Student: A phenylalanine in a loop near the N terminus marks this site on a histidine phosphatase family protein from Candidatus Uhrbacteria. How does our nanobody meet it?

The target: MNYNFTDSVLLVIRHGEFDKFGRMTEDSFKQALSFGQTHLSNITLAGVVISEKIRTLITAATICRGGGAQTDSGFCSLHDSGSDDIAQIKTELIKICLQIIDKNKKGVGGNLLMVTHLPILIAINKEAGGNSALVFPPLSGLMINLDPLSGKFTIIERMC

The starting nanobody: EVQLVESGGGLVEAGGSLRLSCVASGLTRPIYAMAWFRQVPGQEREFVSHINMVSGSTYYADSVKGRFTISRDNAKNAMYLQMNELKPDDTAVYYCAANQGLRNNRFEPDGYDFWGQGTQVTVSS

Predicted complex (target, then binder):
């Protein structure tokens, strides 16, 4: 049984900058903490979506630390982080949203933090009808409403 | 600062209809969701209805399903509650509430950041 009436809020953010040794730069670390403090204070996340690249995990964890954000479902990795195939990305995100709705006994969608790569963020912006001239520096992105029944992305707000 | 202003309350006979309005102003960020709550003196605020201002999705408390209809006008940053088949038990102060996203608990008062001052609805028998 599908829960057709519980949209999810998806906060899609580009990972921070890392040095040649695979360490987050000091500036990106501070920026990720500040981003979390600004946008995620007192927020419970239903889940966090990352890629298989460690930089997305480290960035996501730093953002959550900055806001004191807790996650009910922990961290999920998308199957193919190197692809900008928006149809596959939507399918995976919809699956995650439906699992969250199913677990929440009241059929309520949740908030997701997605830390990802520039090509994926550009593809999501295009799918959501966003301005194609937008640029997405590290630790910027979009807040999106995802309707799991229609698969429709709708931009709520640009995130800096 | 975001301000919510309710209107449309009043006195109505049982079985009658009333239409509430709520208009948001002072927005620097978009409204994500709006809702109606109601309160009888001495009781906690009770969820009535919710609308996602981005998708248009709606939700209703069981006690009002089929009688109340929530709607929106994004151009005016407004929502409305059409209340039909009113009962004496619907008597309460009705509050408009709103958030700007990233809230888990859309059926509880702590899911909303902004509140109106309320409008009285009184249903006589």
């Amino acid at each position: 049984m599908n829960y057709n009436f519980t949209d999810s809020v998806l906060l899609v953010i580009r990972h921070g900058e890392f040095d040649k040794f695979g360490r987050m730069t000091e500036d990106s670390f501070k920026q990720a903490l500040s981003f979390g403090q600004t946008h995620l204070s007192n927020i419970t996340l239903a889940g966090v979506v990352i890629s298989e690249k460690i930089r997305t995990l480290i960035t996501a964890a730093t953002i959550c630390r900055g806001g004191g954000a807790q996650t009910d479902s922990g961290f999920c990795s998308l199957h193919d982080s190197g692809s900008d195939d928006i149809a596959q990305i939507k399918t995976e995100l919809i699956k995650i949203c439906l699992q969250i709705i199913d677990k929440n006994k009241k059929g309520v969608g949740g908030n997701l933090l997605m830390v990802t790569h520039l090509p994926i963020l550009i593809a999501i912006n295009k799918e959501a009808g966003g301005n194609s001239a937008l640029v997405f520096p590290p630790l910027s992105g979009l807040m999106i409403n995802l309707d799991p029944l229609s698969g429709k992305f709708t931009i709520i707000e640009r995130m800096c | 600062e975001v301000q919510l202003v309710e209107s449309g309350g009043g006195l109505v006979e049982a079985g009658g209809s009333l239409r509430l309005s709520c208009v948001a102003s002072g927005l620097t960020r978009p409204i994500y969701a709006m809702a109606w709550f109601r309160q009888v003196p001495g009781q906690e605020r009770e969820f009535v209805s919710h609308i996602n201002m981005v998708s248009g999705s709606t939700y209703y408390a069981d006690s009002v399903k089929g009688r109340f209809t929530i709607s929106r006008d994004n151009a005016k940053n407004a929502m409305y509650l059409q209340m039909n088949e009113l009962k004496p038990d619907d008597t309460a102060v009705y509050y408009c509430a709103a958030n700007q996203g990233l809230r888990n608990n859309r059926f509880e008062p702590d899911g909303y950041d902004f509140w109106g001052q309320g409008t009285q609805v009184t249903v006589s028998s």

Tutor: Every structure and outcome here is computed, not measured. Numbering runs sequentially along each chain, without an antibody scheme. That phenylalanine, target F5, lies against binder Y59 in CDR2, a loop that also hydrogen bonds to target D7 and N145. CDR1 reaches target I156 and E157, while L102 in CDR3 rests on a largely hydrophobic patch around target V9.

Student: Step 1 pairs R29P in CDR1 with N52R in CDR2. What happens?

Tutor: Predicted affinity falls sharply, and no reliable pose emerges. Proline cannot keep R29's salt bridge to target E157, and arginine is probably too long to reproduce N52's hydrogen bonds to target D7 and N145.

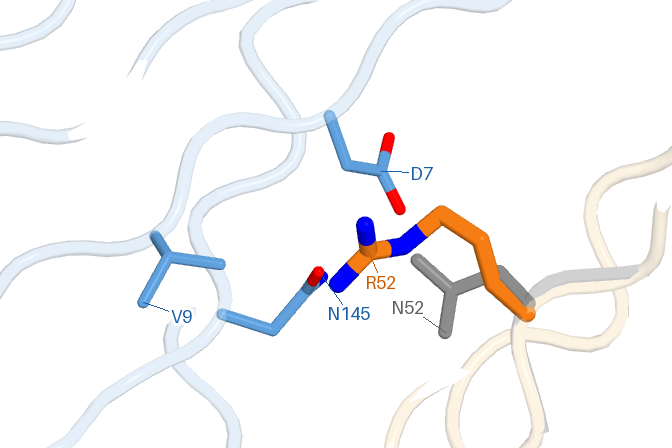
N52R laid onto the earlier pose, with the old side chain gray, the new one orange and target D7, V9 and N145 blue. Throughout, dashed lines are the polar contacts of just the one model drawn; some don't hold up in repeat predictions, and the text doesn't count them.

Student: What about R29V, Y59W and, in CDR3, R103T for step 2?

Tutor: That scores far below the start, with no dependable placement. Valine lacks the charge to pair with target E157, and tryptophan may not reproduce Y59's hydrogen bonds to the backbone of target F5 and T6. R103 has only glancing contacts to lose.

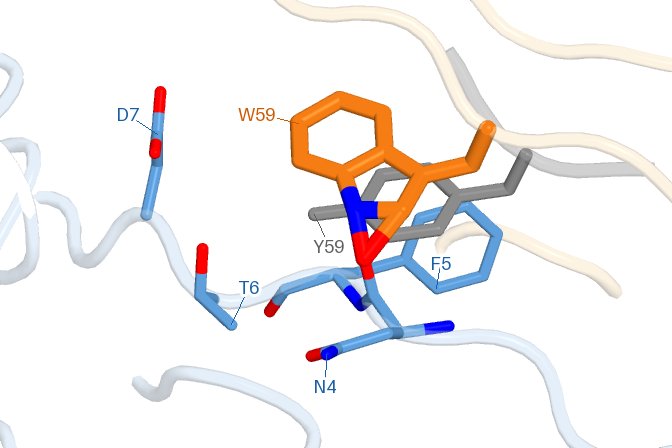
Y59W beside target N4, F5, T6 and D7.

Student: Step 3 combines P30V in CDR1 with Y59K.

Tutor: It is predicted to bind much worse. P30 rests against target E157, and its ring may stiffen CDR1. Y59's aromatic ring goes too, but without a credible pose the cause stays open.

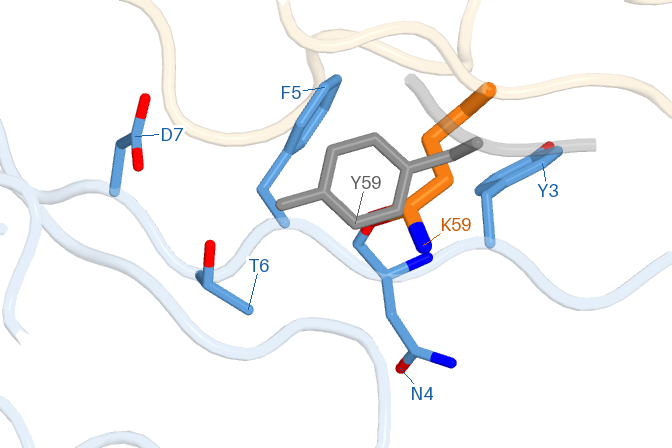
Y59K beside the target stretch from Y3 to D7.

Student: And R29T with Y59L in step 4?

Tutor: The pair comes out far behind in the prediction, its placement uncertain. Losing both the charge facing target E157 and the hydroxyl near the target backbone is a plausible reason.

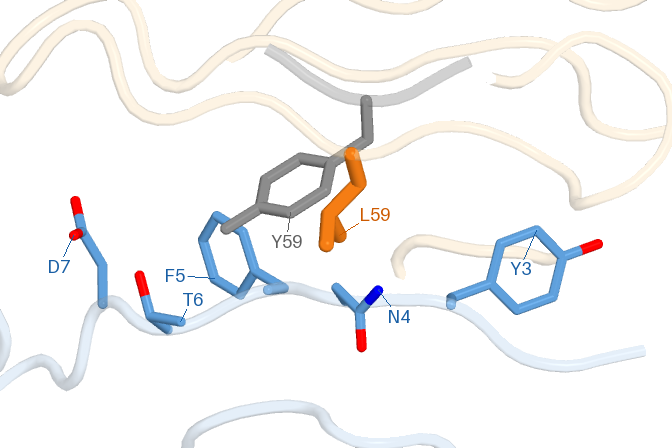
Y59L with target Y3, N4, F5, T6 and D7.

Student: Step 5 brings P30L, N52H and Y59D.

Tutor: Predicted affinity drops steeply, leaving no trustworthy pose. All three original residues touch the target, and the new aspartate might be repelled by target D7, though no mutation is isolated.

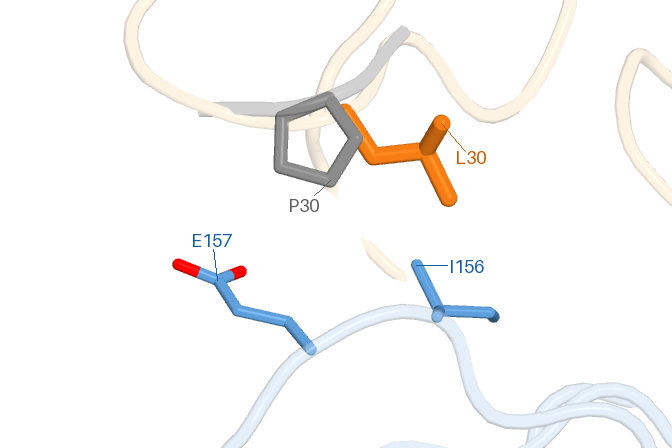
P30L overlaid on the earlier pose, near target I156 and E157.

Student: How does step 6 fare, with Y59L and the CDR3 mutation R106L?

Tutor: It scores below the start. Both leucines lie against target F5, but the original residues' hydrogen bonds to the target backbone vanish. The pose shifts, and binder Y32 stops packing against target N145. Hydrophobic contact apparently does not repay those losses here.

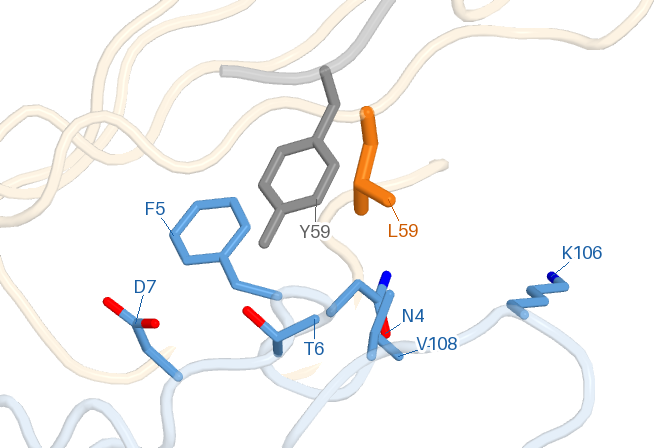
Y59L with target N4 to D7, K106 and V108.

Student: Step 7 changes each CDR: Y32H, N52S and L102S.

Tutor: This is predicted to bind far worse, and cannot be placed with confidence. Y32 covers target V9, N145 and I156, while L102 covers target V9, I43, N111 and M143. Smaller, polar replacements probably leave that surface poorly filled, and serine may fall short of N52's partners.

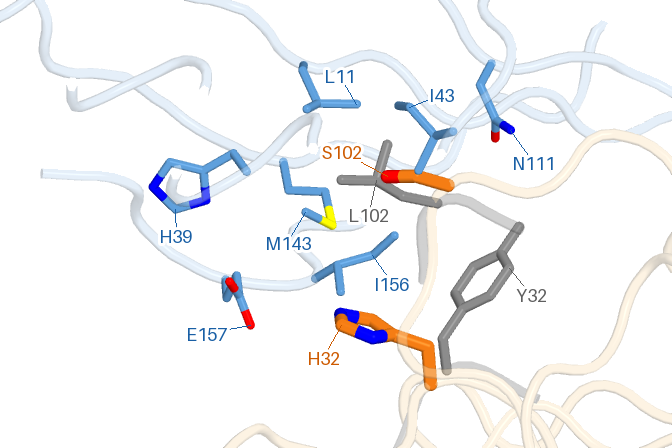
L102S and Y32H among target residues including I43, M143 and I156.

Student: What do S55Y in CDR2 and R103Q and N104D in CDR3 do in step 8?

Tutor: They put the design far behind in the prediction, without a settled pose. S55 hydrogen bonds to target D7, where tyrosine may be too bulky. N104 bonds to target N111 and the T44 backbone, and aspartate lacks its side-chain donor.

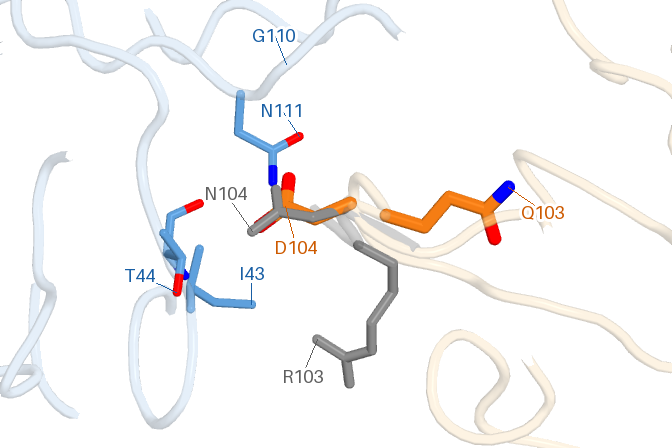
N104D and R103Q overlaid on the earlier pose, near target I43, T44, G110 and N111.

Student: Step 9 has S55T, with N99H and R103L in CDR3.

Tutor: Predicted affinity rises, and all three mutations enter the best design so far. Where R103 only grazes target I43 and N111, L103 makes a backbone hydrogen bond to N111, perhaps because leucine lets the loop settle closer. T55 trades the bond to target D7 for packing against N145, and binder N104 loses its bond to target T44. Position 99 has no lasting contact either way. The credit cannot be divided.

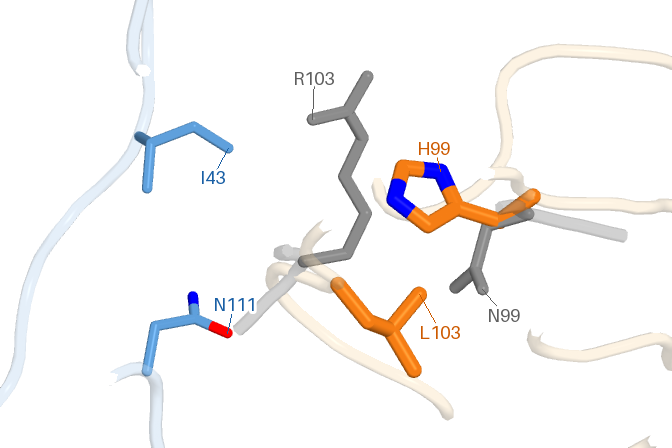
R103L and N99H, with target I43 and N111.

Student: Step 10 stays within CDR3: L103M, R106M and F107A.

Tutor: It scores about level with the best design so far, so none is kept. M103 preserves the backbone bond to target N111 and lies against S8 and V9. M106 exchanges a bond to the target's D7 backbone for packing on F5, while position 107 goes from touching target F5 to Y3. Gains and losses may cancel.

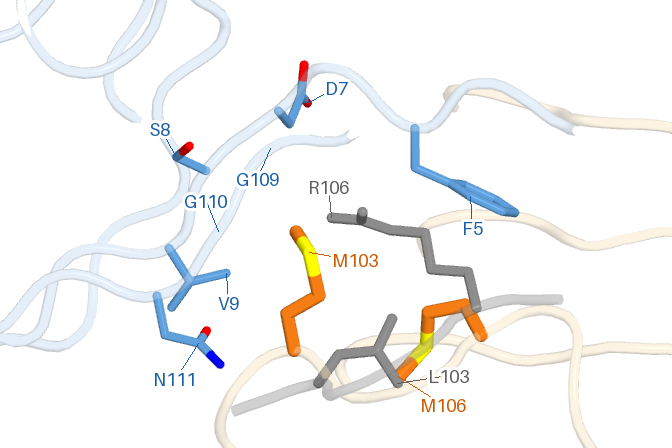
L103M and R106M near target F5, D7, S8, V9 and N111.

Student: What about Y59H and R106K in step 11?

Tutor: Predicted affinity falls. H59 still meets target F5 and adds a bond to the N4 backbone, while K106 keeps arginine's bond to the target's D7 backbone and touches F5. These contacts do not explain the decline.

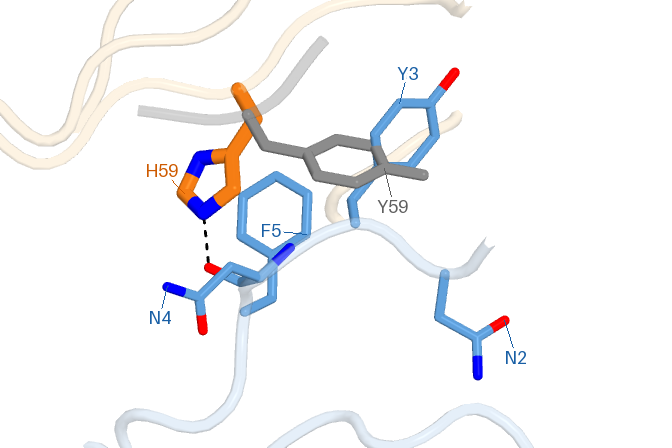
Y59H beside target N2, Y3, N4 and F5.

Student: Step 12 makes R29K, T58Y in CDR2 and N105D in CDR3.

Tutor: It comes out far behind in the prediction. Despite its charge, the shorter lysine loses the salt bridge and hardly reaches target E157. D105 gives up a faint contact with target K106. Y58 newly reaches target M1 and N2, but that apparently cannot compensate.

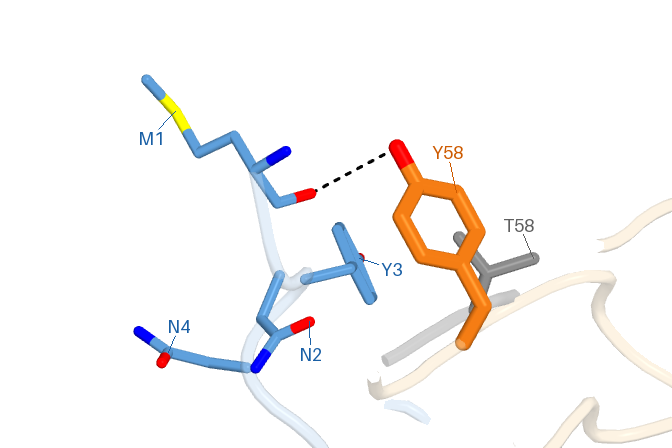
T58Y beside target M1, N2, Y3 and N4.

Student: And step 13, with S57K in CDR2, Y59K and F107L?

Tutor: This is predicted to bind better and becomes the best design so far. S57 merely brushes target D7, whereas K57 forms salt bridges with target D7 and D147. K59 and L107 both stay against target F5. Positive charge may suit this acidic neighbourhood, though nothing is isolated. Y59K also appears in step 3, so a mutation's company matters.

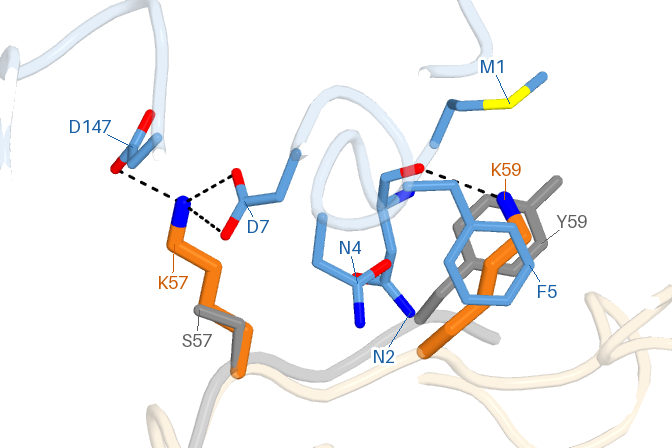
Y59K and S57K near target N4, F5, D7 and D147.

Student: Step 14 applies K57S and L107G.

Tutor: It scores above step 13, and both mutations carry forward. The salt bridges to target D7 and D147 disappear, and G107 only skims target Y3 and F5. However, binder N52 gains a hydrogen bond to target D7, and binder R106 gains bonds to the backbone of target F5 and D7. Smaller side chains may give these neighbours room, and the K57 bridges appear dispensable.

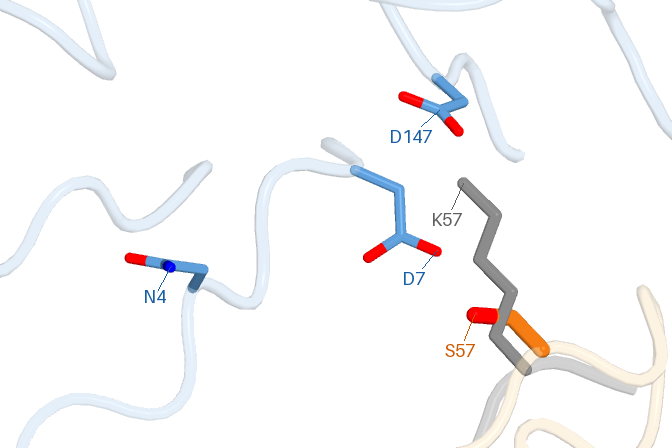
K57S with target N4, D7 and D147.

Student: What follows from P30K, N52L and K59R in step 15?

Tutor: A large fall in predicted affinity. L52 touches target F5 but cannot hydrogen bond to D7 or N145. K30 scarcely reaches target E157, and R59 meets target Y3 and F5 without lysine's bond to the N4 backbone. Contacts grow around the target's N terminus while packing on its T154, N145 and N111 is lost, seemingly a poor exchange.

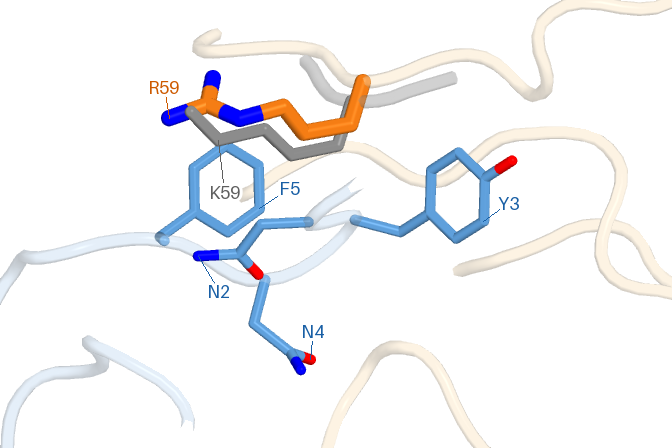
K59R beside target N2, Y3, N4 and F5.

Student: Step 16 is L103R with R106A.

Tutor: It scores far below the best design so far. R103 keeps the backbone bond to target N111 and finds others. A106 still touches target F5, but loses arginine's backbone bonds and its salt bridge to target D7, and binder N52 also lets go of D7. Since methionine at 106 is tolerated in step 10, lost size may matter as well as charge, or L103R may share the cost.

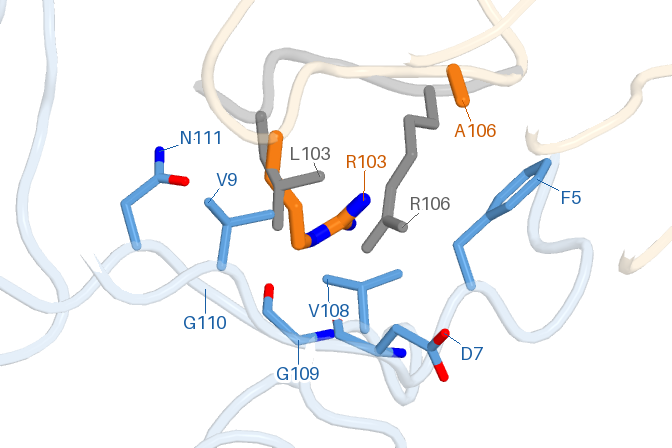
L103R and R106A near target F5, D7, V9 and V108 to N111.

Student: How about Y32R and L103T in step 17?

Tutor: The pair is predicted to bind much worse, with no convincing pose. Arginine would bring charge to the hydrophobic target V9 and I156, and threonine probably covers less of target S8, V9, G110 and N111 than leucine does.

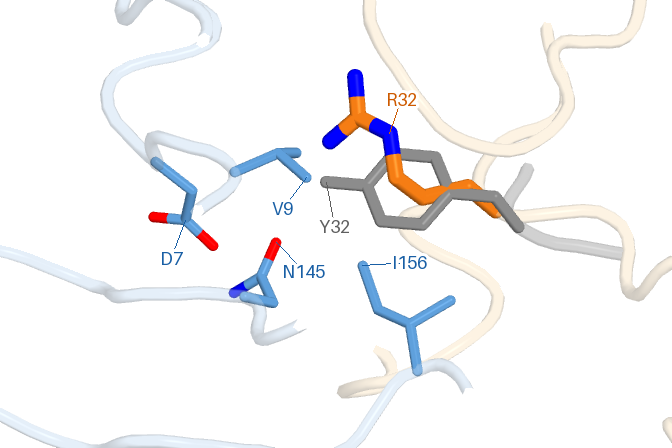
Y32R with target D7, V9, N145 and I156.

Student: Step 18 combines Y32H with G101Y in CDR3.

Tutor: Predicted affinity falls a long way. H32 keeps the hydrogen bond to target N145 but leaves V9 and I156 for F5. Where glycine hardly touches target M143, Y101 lies against M143 and I156 and bonds to E157. The pose shifts, and binder R29 and P30 lose target E157, so the added ring may be displacing CDR1.

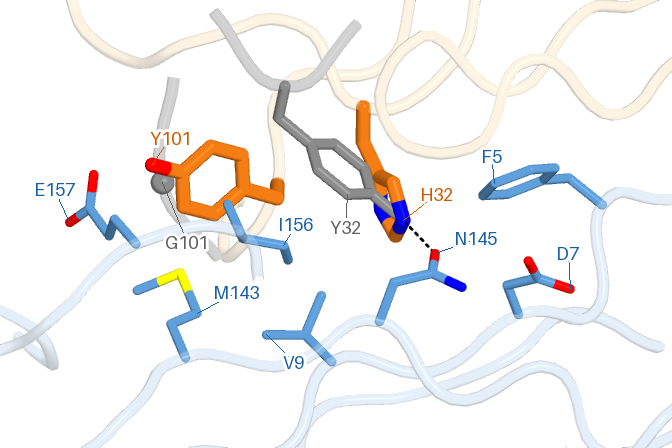
Y32H and G101Y near target F5, V9, M143, N145, I156 and E157.

Student: Which design is best overall?

Tutor: The one from step 14, which carries S55T, Y59K, N99H, R103L and F107G and is predicted to bind far better than the start.

Its sequence: EVQLVESGGGLVEAGGSLRLSCVASGLTRPIYAMAWFRQVPGQEREFVSHINMVTGSTKYADSVKGRFTISRDNAKNAMYLQMNELKPDDTAVYYCAAHQGLLNNRGEPDGYDFWGQGTQVTVSS

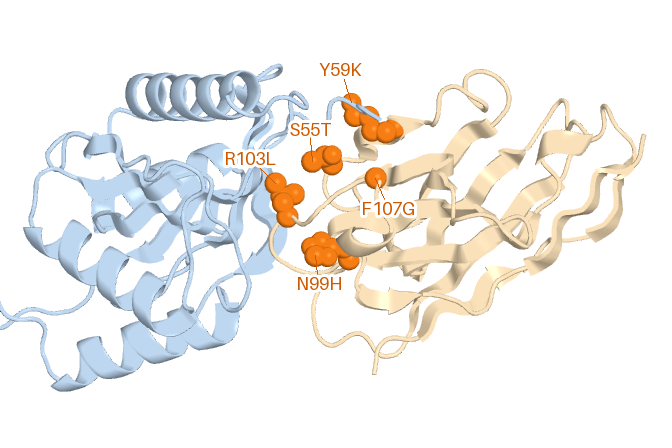
The final complex, with the target pale blue, the binder pale orange and side chains that differ from the start as orange spheres.

Student: So what does this target want from a binder?

Tutor: The mutations come in groups, so each preference is an inference. The predictions favor hydrophobic cover around target V9: binder Y32 reaching I156 and bonding to N145, L102 on target I43 and M143, and leucine or perhaps methionine at 103, with its backbone bonded to target N111.

Around that core they favor precise polar partners: binder R29 and P30 at target E157, N52 bridging target D7 and N145, and R106 holding target D7 and the nearby backbone. Target F5 is met by binder H50, K59 and R106, while binder positions 57 and 107 can stay small.

They disfavor replacing R29, Y32 or N52, adding bulk at 101, and trading central contacts for new ones at the target's N-terminal tip.